The starting design was an antibody Fv set against a largely helical face of its target, a GYD domain-containing protein from a Rhodospirillaceae bacterium.

Target sequence: MIKMLTLAKYSPEALKGMVDNPMSRSDAVSKVFDGAGVKIHSIDFCMGDWDVVLIAEAETMDQYTAVILTIVSSGAIEDWKTYPLISDKEFTEGMKTANKLATGSAYKKPN

Starting design: VH: EVQLVQSGAEVKKPGESLKISCKGSGYTFTDYDVGWVRQMPGKGLEWMGVIVFLWSFTRYSPSFQGQVTISADKSISTAYLQWSSLKASDTAMYYCARLNSAIIDNKPVISLDVWGKGTTVTVSS VL: QSVLTQPPSASGTPGQRVTISCSGSSSDLFILGIYWYQQLPGTAPKLFIYRNDQRASGVPDRFSGSKSGTSASLAISGLRSEDEADYYCAAVDLRRKRYVFGTGTKVTVL

Co-folded model of the target and the binder:
């Protein structure tokens, strides 16, 4: 599973539409994600440079990309950024590997 | 049966207003967007714009911005295309089409999968 | 301005293979794939090919699509008189968030 953080900003048209006709966004967005097999960990709305903070996971980057491009193609999203998330455990293993390479140690961990 | 039923042919004079309709049936109307396409006599297809139900907005191609209004009445599953003042150059066939945004084999598919039969609009003195 | 350009016409005799090109003014037009619509005389367009090379339901397998770079193609193998129609490629312009139709190709069966 690949865990991703996406930050998104609504287009002016979409913001106006949502103010003119308020309704749940998380329920509507969940349908697209569920249909593609992408699991939402959290979706929150914020006040700042970005409007939406999404943490979700998928088996492949292709699944995740398909969902994001489908939503973006609607014209609702002005800008977005997606970051792969690395767990503390995964990051720690990467740093142990880097240490072994820097010291000349050929350390290999069982998987 | 999934279908889009468009209103009948219109003969108008320059300066008159007009509102033509496109009724969806056999599916959940607001699960799909509705696009409008112009075809002038003997010419190709031109994308006019779309009403996006999920986000409650309308988007127009630049050449149609300010020239027409796209709207809908969700309670009767009907989309509309509207002119406040027709010109002779508005003489054309107007199609509505359902915009289907799907994910197939992990790829976006954004297609016009159901079309109305068209509404002929004739604007002449 | 985003443009999908097609030859104005193509022709063949029954049984021949006809190809129609579709070239785009930018790569943005190809990110979400190319679609093909058939318009028989006096009728509404009908989706024939979606996302470059997939046939819509009920479309004969003699119709095939392909894409290479900023160019796409529709091929009709075993041309038949009922294939005489106008054909449009189309795409979503992802940057401008709108649907774009090609200039159209009239296929004539000789």
């Amino acid at each position: 599973m690949i865990k991703m953080l996406t930050l998104a900003k609504y287009s002016p048209e979409a913001l106006k539409g949502m103010v003119d006709n308020p309704m749940s966004r998380s329920d509507a967005v969940s349908k697209v994600f569920d249909g593609a097999g992408v699991k939402i960990h959290s979706i929150d709305f914020c006040m700042g440079d970005w409007d939406v903070v999404l943490i979700a996971e998928a088996e492949t980057m292709d699944q995740y990309t398909a969902v994001i491009l489908t939503i973006v193609s609607s014209g609702a999203i002005e800008d977005w950024k997606t970051y792969p998330l690395i767990s503390d455990k995964e990051f720690t293993e990467g740093m142990k590997t880097a240490n072994k390479l820097a010291t000349g140690s050929a350390y290999k961990k069982p998987n | 049966e999934v279908q889009l039923v468009q209103s009948g042919a219109e003969v108008k004079k320059p300066g008159e207003s007009l509102k033509i309709s496109c009724k969806g049936s056999g599916y959940t109307f607001t699960d799909y967007d509705v696009g409008w396409v112009r075809q002038m006599p003997g010419k190709g297809l031109e994308w006019m714009g779309v009403i996006v139900f999920l986000w409650s907005f309308t988007r127009y191609s630049p050449s149609f911005q300010g020239q027409v209004t796209i709207s809908a009445d969700k309670s009767i599953s009907t989309a509309y295309l509207q002119w406040s003042s027709l010109k002779a150059s508005d003489t054309a066939m107007y199609y509505c089409a359902r915009l289907n945004s799907a994910i197939i084999d992990n790829k976006p598919v954004i297609s016009l999968d159901v079309w109305g039969k068209g509404t002929t609009v004739t604007v002449s003195s | 301005q985003s443009v999908l350009t097609q030859p104005p016409s193509a022709s063949g005799t029954p049984g021949q293979r006809v190809t129609i090109s579709c070239s785009g003014s930018s790569s943005d037009l190809f990110i979400l794939g190319i679609y093909w619509y058939q318009q028989l005389p006096g009728t509404a367009p009908k989706l024939f090919i979606y996302r470059n090379d997939q046939r819509a339901s009920g479309v004969p397998d003699r119709f095939s699509g392909s894409k290479s770079g900023t160019s796409a193609s529709l091929a009709i193998s075993g041309l038949r008189s009922e294939d005489e129609a106008d054909y449009y490629c189309a795409a979503v312009d992802l940057r401008r968030k709108r649907y774009v139709f090609g200039t159209g190709t009239k296929v004539t069966v000789l």

Residues are numbered sequentially along each chain, not by an antibody scheme; binder residues carry VH or VL, and unprefixed ones belong to the target. All structures and changes in binding came from computation on predicted interfaces, and none was measured.

In CDR-H2, VH W55 lay among the target's Y10, M18, R25, V29 and A76, while VH F57 covered E13, A14, G75 and A76. Around them, VH L54 touched A28, VH S56 touched G17, and VH R59 formed a salt bridge with E13. CDR-H3 met the helix running from D62 to S74 through VH I103, N106 and P108. VL L32, L94 and K97 rested on L69, S73 and G75, respectively. Each candidate was made from the best design so far, called the baseline, and compared with it.

The first candidate, VH K107W+P108Y, was predicted to bind far worse. VH P108 had rested on the target's A66, which VH K107 only grazed. With aromatic rings at both positions, the complex could not be modelled reliably. Crowding against the helix was a plausible cause, as was a reshaping of the loop without its proline.

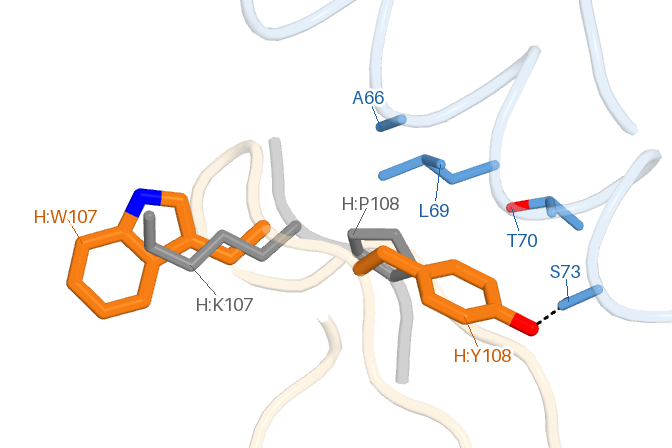
VH P108Y and K107W near the target's A66, L69, T70 and S73, with old side chains gray, new ones orange and target residues blue. Here and below, any dashes link polar atoms that lie close in one sampled model; a bond that most other predictions lack is treated as absent in the text.

VH L54I+N106Q came out behind in the prediction. VH I54 touched A28 just as the leucine had, whereas the longer VH Q106 kept Q63 but lost D62. That lost contact may have mattered, though the branching of isoleucine close to the backbone could also have carried a cost.

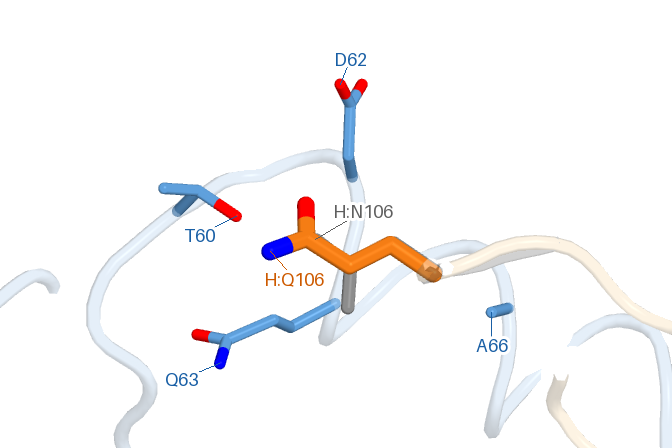
VH N106Q beside the target's D62, Q63 and A66.

With VH S56T+F57N+R59F+P108V, predicted binding was far worse, and no dependable placement emerged. The changes removed the ring covering A14, G75 and A76, the charge paired with E13, and the proline against A66. A small polar asparagine seemed a poor substitute for phenylalanine on that patch, but its effect could not be separated from the others.

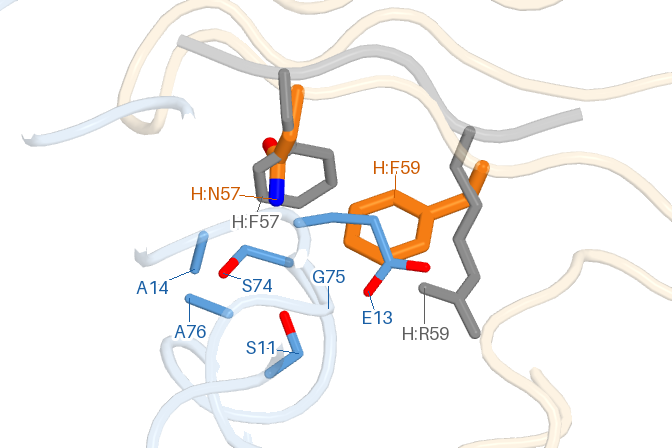
VH F57N and R59F near the target's E13, A14, G75 and A76.

VH W55L+A102T with VL L32F+L94D also fell far behind in the prediction, leaving the binder's position uncertain. Leucine could hardly have spanned the site from Y10 to V29 as tryptophan did. The candidate also enlarged the residue on L69, put a charge where leucine had met S73, and added a branch near T70, so several causes were possible.

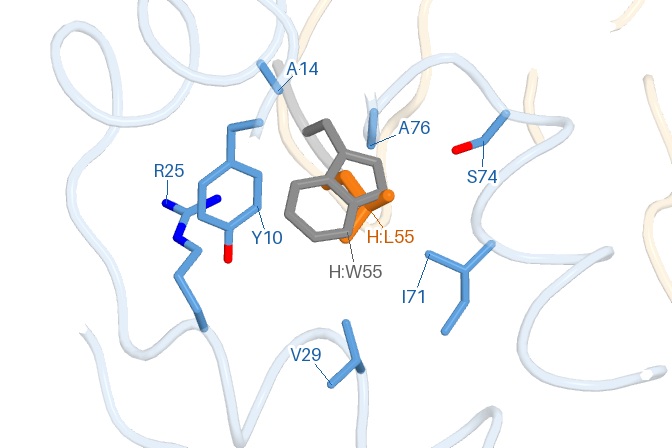
VH W55L among the target's Y10, R25, V29 and A76.

The pair VH F57Y+K107T was predicted to bind much worse, again without a trustworthy structure. Since VH K107 had made only glancing contact, suspicion fell on the hydroxyl added at VH 57. A ring lying close against alanines and a glycine may have left no room or partner for it, although an effect of threonine on CDR-H3 remained possible.

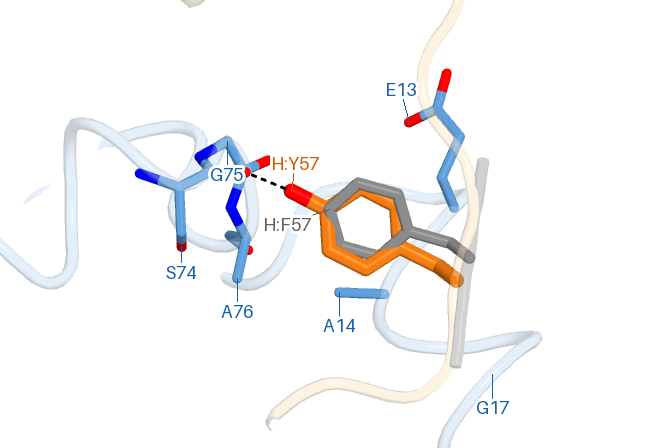
VH F57Y near the target's E13, A14, G75 and A76.

Combining VH V52I+F57L+I103M with VL L32R put the design far behind in the prediction. No new contacts could be read with confidence. Leucine kept VH 57 hydrophobic but gave up its flat face, and arginine brought a charge to the nonpolar L69. Either could have hurt, as could the larger side chain near S74 or the more flexible one on A66 and V67.

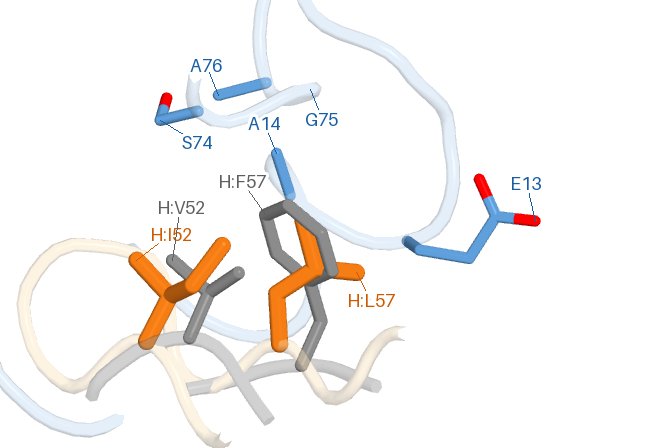
VH F57L and V52I near the target's A14, S74, G75 and A76.

On its own, VH I103V left predicted binding about the same. Valine retained the contacts with A66 and V67 and also touched A36. This nonpolar patch apparently accepted either branched side chain, and the starting design remained the baseline.

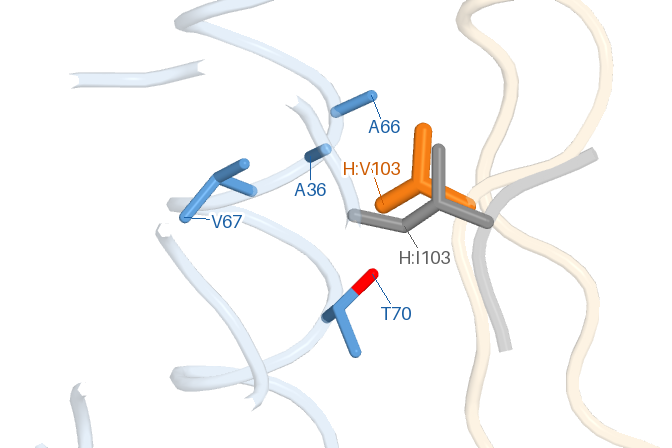
VH I103V beside the target's A36, A66, V67 and T70.

VH L54F+P108A was predicted to bind better. Where leucine had touched only A28, VH F54 lay against R25, A28 and V29, and its backbone formed a hydrogen bond with R25. VH A108 sat on L69 and T70, whereas proline had met A66. Elsewhere, VH W55 gained a hydrogen bond to S74 and VH I110 came against S73.

A broader ring on one side and a smaller residue on the other may have let the binder settle more closely, though the credit belonged to the pair. Both changes entered the baseline.

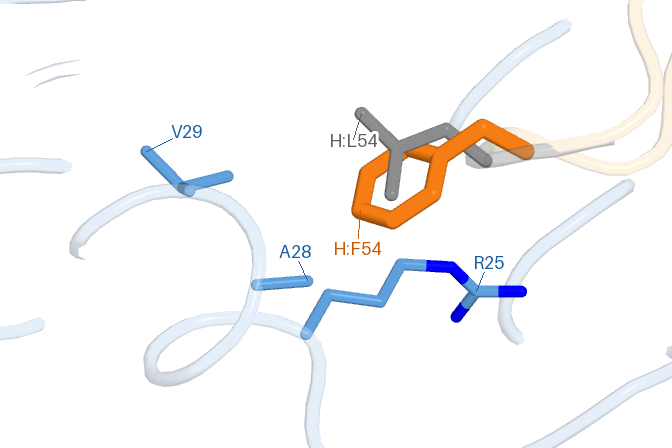
VH L54F against the target's R25, A28 and V29.

VH L99K came out ahead in the prediction and was carried forward. The leucine had made no lasting contact with the target, but lysine hydrogen-bonded to the backbone of S73. Carbonyls at the end of a helix often lack partners within it, and a long side chain tipped with a positive donor is well suited to reach one. Because this was a single change, the gain could be assigned to it.

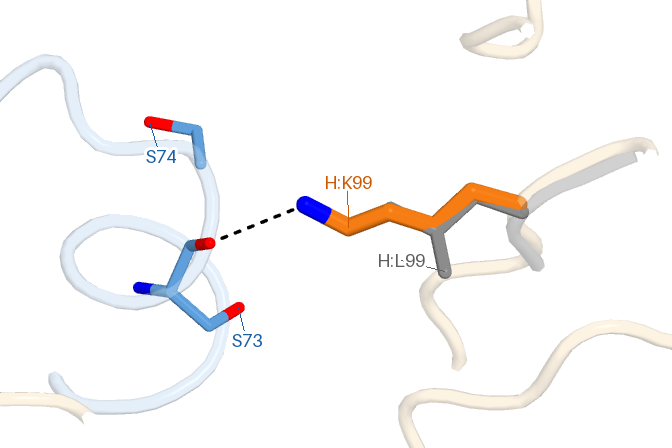
VH L99K near the target's S73 and S74.

For VH S56N+S101A+A102R+I110V, the prediction was better binding, and the whole set joined the baseline. By this stage VH S56 had been touching G17 and hydrogen-bonding to N21 and R25. Asparagine traded those bonds for one to the backbone of G17, while lying against G17 and N21. VH R59 also settled against G75.

VH 101 and 102 stayed at the fringe near T70, and VH V110 kept the contact with S73. The amide's fit to the exposed glycine backbone offered a plausible explanation, but it was never tested alone.

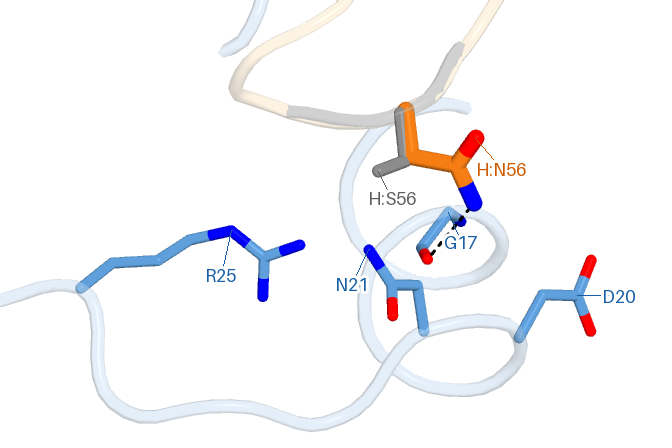
VH S56N near the target's G17, D20, N21 and R25.

VH F57W+R59S came out far behind in the prediction. Tryptophan kept E13 and G75 but lost A14 and A76, and serine supplied neither the salt bridge to E13 nor the arginine's hydrogen bond to the G75 backbone. The disturbance spread, with VH F54 losing its hold on R25 and VH W55 leaving M18. This suggested that the larger ring fitted poorly and displaced the loop, though serine may have contributed.

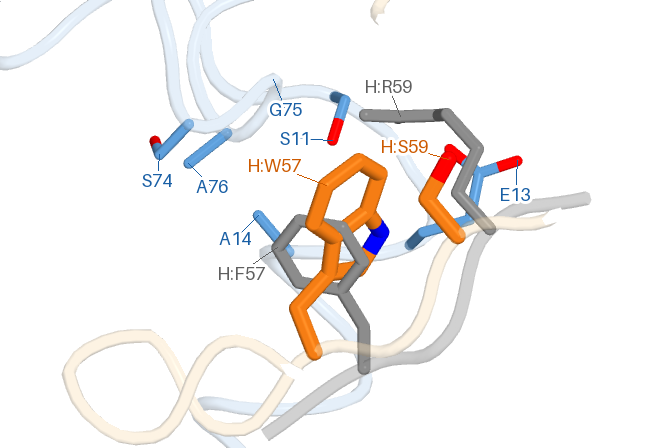
VH F57W and R59S near the target's E13, A14, G75 and A76.

The single change VH F54Y was predicted to bind worse. Tyrosine kept A28, V29 and the backbone hydrogen bond, and even added a bond to the backbone of R25. However, it no longer packed against R25, and VH N56 lost contact with N21. The added hydrogen bond apparently did not repay the lost packing and the cost of taking a hydroxyl out of water.

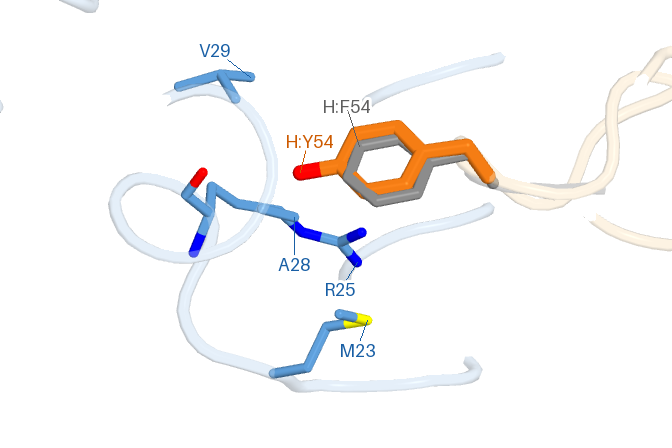
VH F54Y beside the target's M23, R25, A28 and V29.

Predicted binding was far worse for VH F54A+R59F+A108L with VL L94S, and the model found no convincing arrangement. The changes stripped the ring from R25, A28 and V29, removed the arginine's polar bonds, and shrank the leucine lying on V72 and S73. They also added bulk against L69 and T70. Lost packing and crowding could both have played a part.

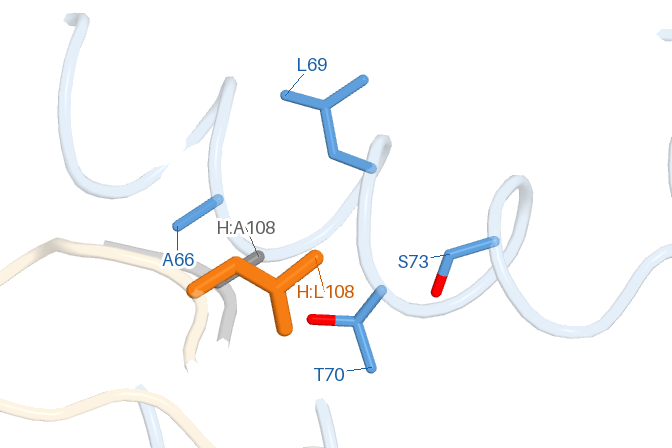
VH A108L near the target's A66, L69, T70 and S73.

VH R102Y came out roughly level in the prediction and was not kept. Tyrosine, like arginine, only brushed T70, although neighbouring VH I103 gained a contact there. Such different side chains performing alike suggested that this position contributed little directly.

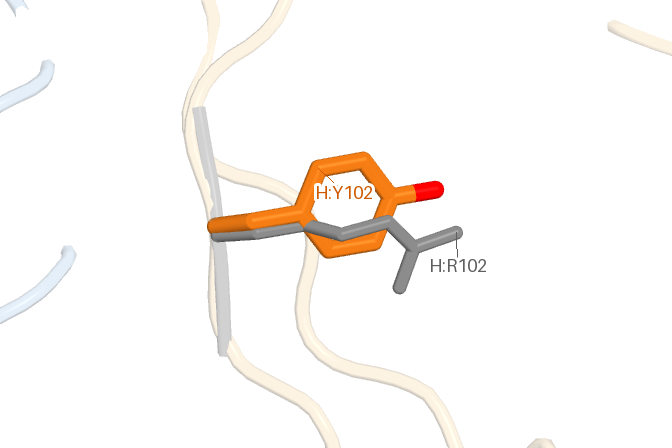
VH R102Y, with no target residue close enough to be drawn.

With VH R59L, predicted binding was essentially unchanged, so the baseline stood. Leucine lay against E13 but gave up the salt bridge and the contacts with G75, while VL K97 lost E78. The arginine's bonds seemed to be worth little overall, perhaps because exposed polar groups can be satisfied nearly as well by water.

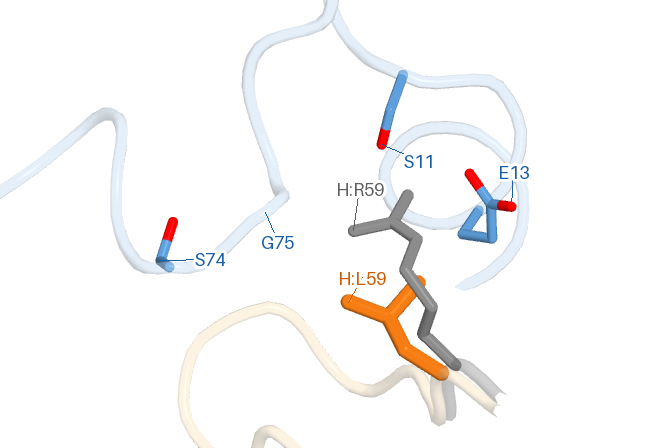
VH R59L near the target's E13 and G75.

VH F54L+W55F+A108L with VL K97L was predicted to bind far worse. VH L54 kept its backbone bond but stopped packing on R25. VH F55 reached A14 and I71, yet lost V29 and, lacking the indole NH, the hydrogen bond to S74. VH L108 still touched L69 and T70, and VL L97 kept G75 but lost E78.

Further away, VH K99 lost its bond to S73, VL L32 left L69, and VL L94 left V72. A new salt bridge between VH D31 and the target's K31 did not compensate. The pattern suggested that the binder had shifted away from the helix, possibly pushed by the bulk at VH 108.

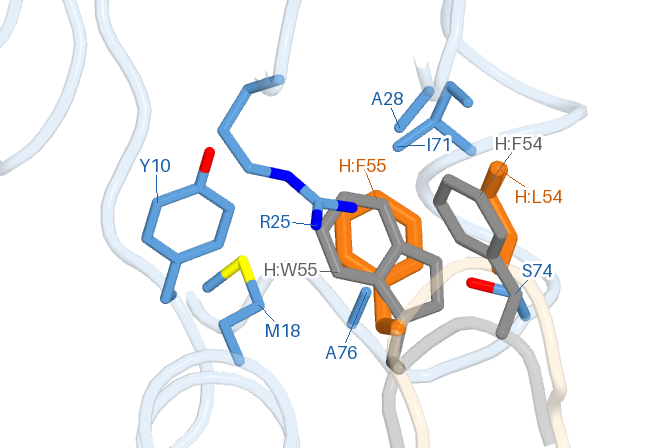
VH W55F and F54L among the target's Y10, M18, R25, A28, I71 and S74.

Tested alone, VH R59F was predicted to bind about as well as the baseline and was not adopted. Like leucine, it rested on E13 without the arginine's polar bonds, and VL K97 again lost E78. The large setbacks in earlier candidates containing VH R59F therefore probably arose from the accompanying changes or their combination.

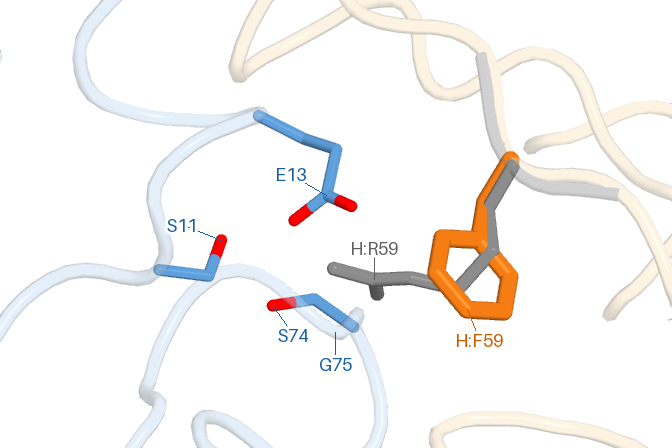
VH R59F near the target's S11, E13, S74 and G75.

The best design overall carried VH L54F+S56N+L99K+S101A+A102R+P108A+I110V, with VL unchanged. It was predicted to bind far better than the start, and its interface was modelled with confidence.

Final design: VH: EVQLVQSGAEVKKPGESLKISCKGSGYTFTDYDVGWVRQMPGKGLEWMGVIVFFWNFTRYSPSFQGQVTISADKSISTAYLQWSSLKASDTAMYYCARKNARIIDNKAVVSLDVWGKGTTVTVSS VL: QSVLTQPPSASGTPGQRVTISCSGSSSDLFILGIYWYQQLPGTAPKLFIYRNDQRASGVPDRFSGSKSGTSASLAISGLRSEDEADYYCAAVDLRRKRYVFGTGTKVTVL

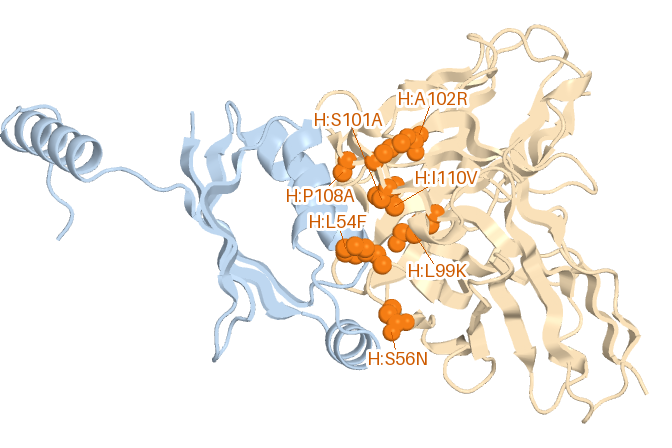
The whole final complex, with the target pale blue, the binder pale orange, and side chains that differ from the start as orange spheres.

For this target, the predictions favored an aromatic core in CDR-H2: phenylalanine at VH 54 against R25, A28 and V29, tryptophan at VH 55 between Y10, M18 and A76, and phenylalanine at VH 57 over A14, G75 and A76. Every candidate that replaced VH W55 or F57 fell far behind, although always with other changes present. Around this core, the favored design offered hydrogen-bond donors to the target's backbone, most clearly VH K99 to S73 and, less certainly, VH N56 to G17.

Along the helix, the predictions favored alanine at VH 108, a branched nonpolar residue at VH 103, and the original leucines at VL 32 and 94, though only VH 103 was varied alone. VH 59 tolerated leucine or phenylalanine in place of arginine, and VH 102 tolerated tyrosine. They argued against a hydroxyl on the VH 54 ring and, on the evidence of combined changes, against bulk at VH 108 or any resizing of the rings at VH 55 and 57.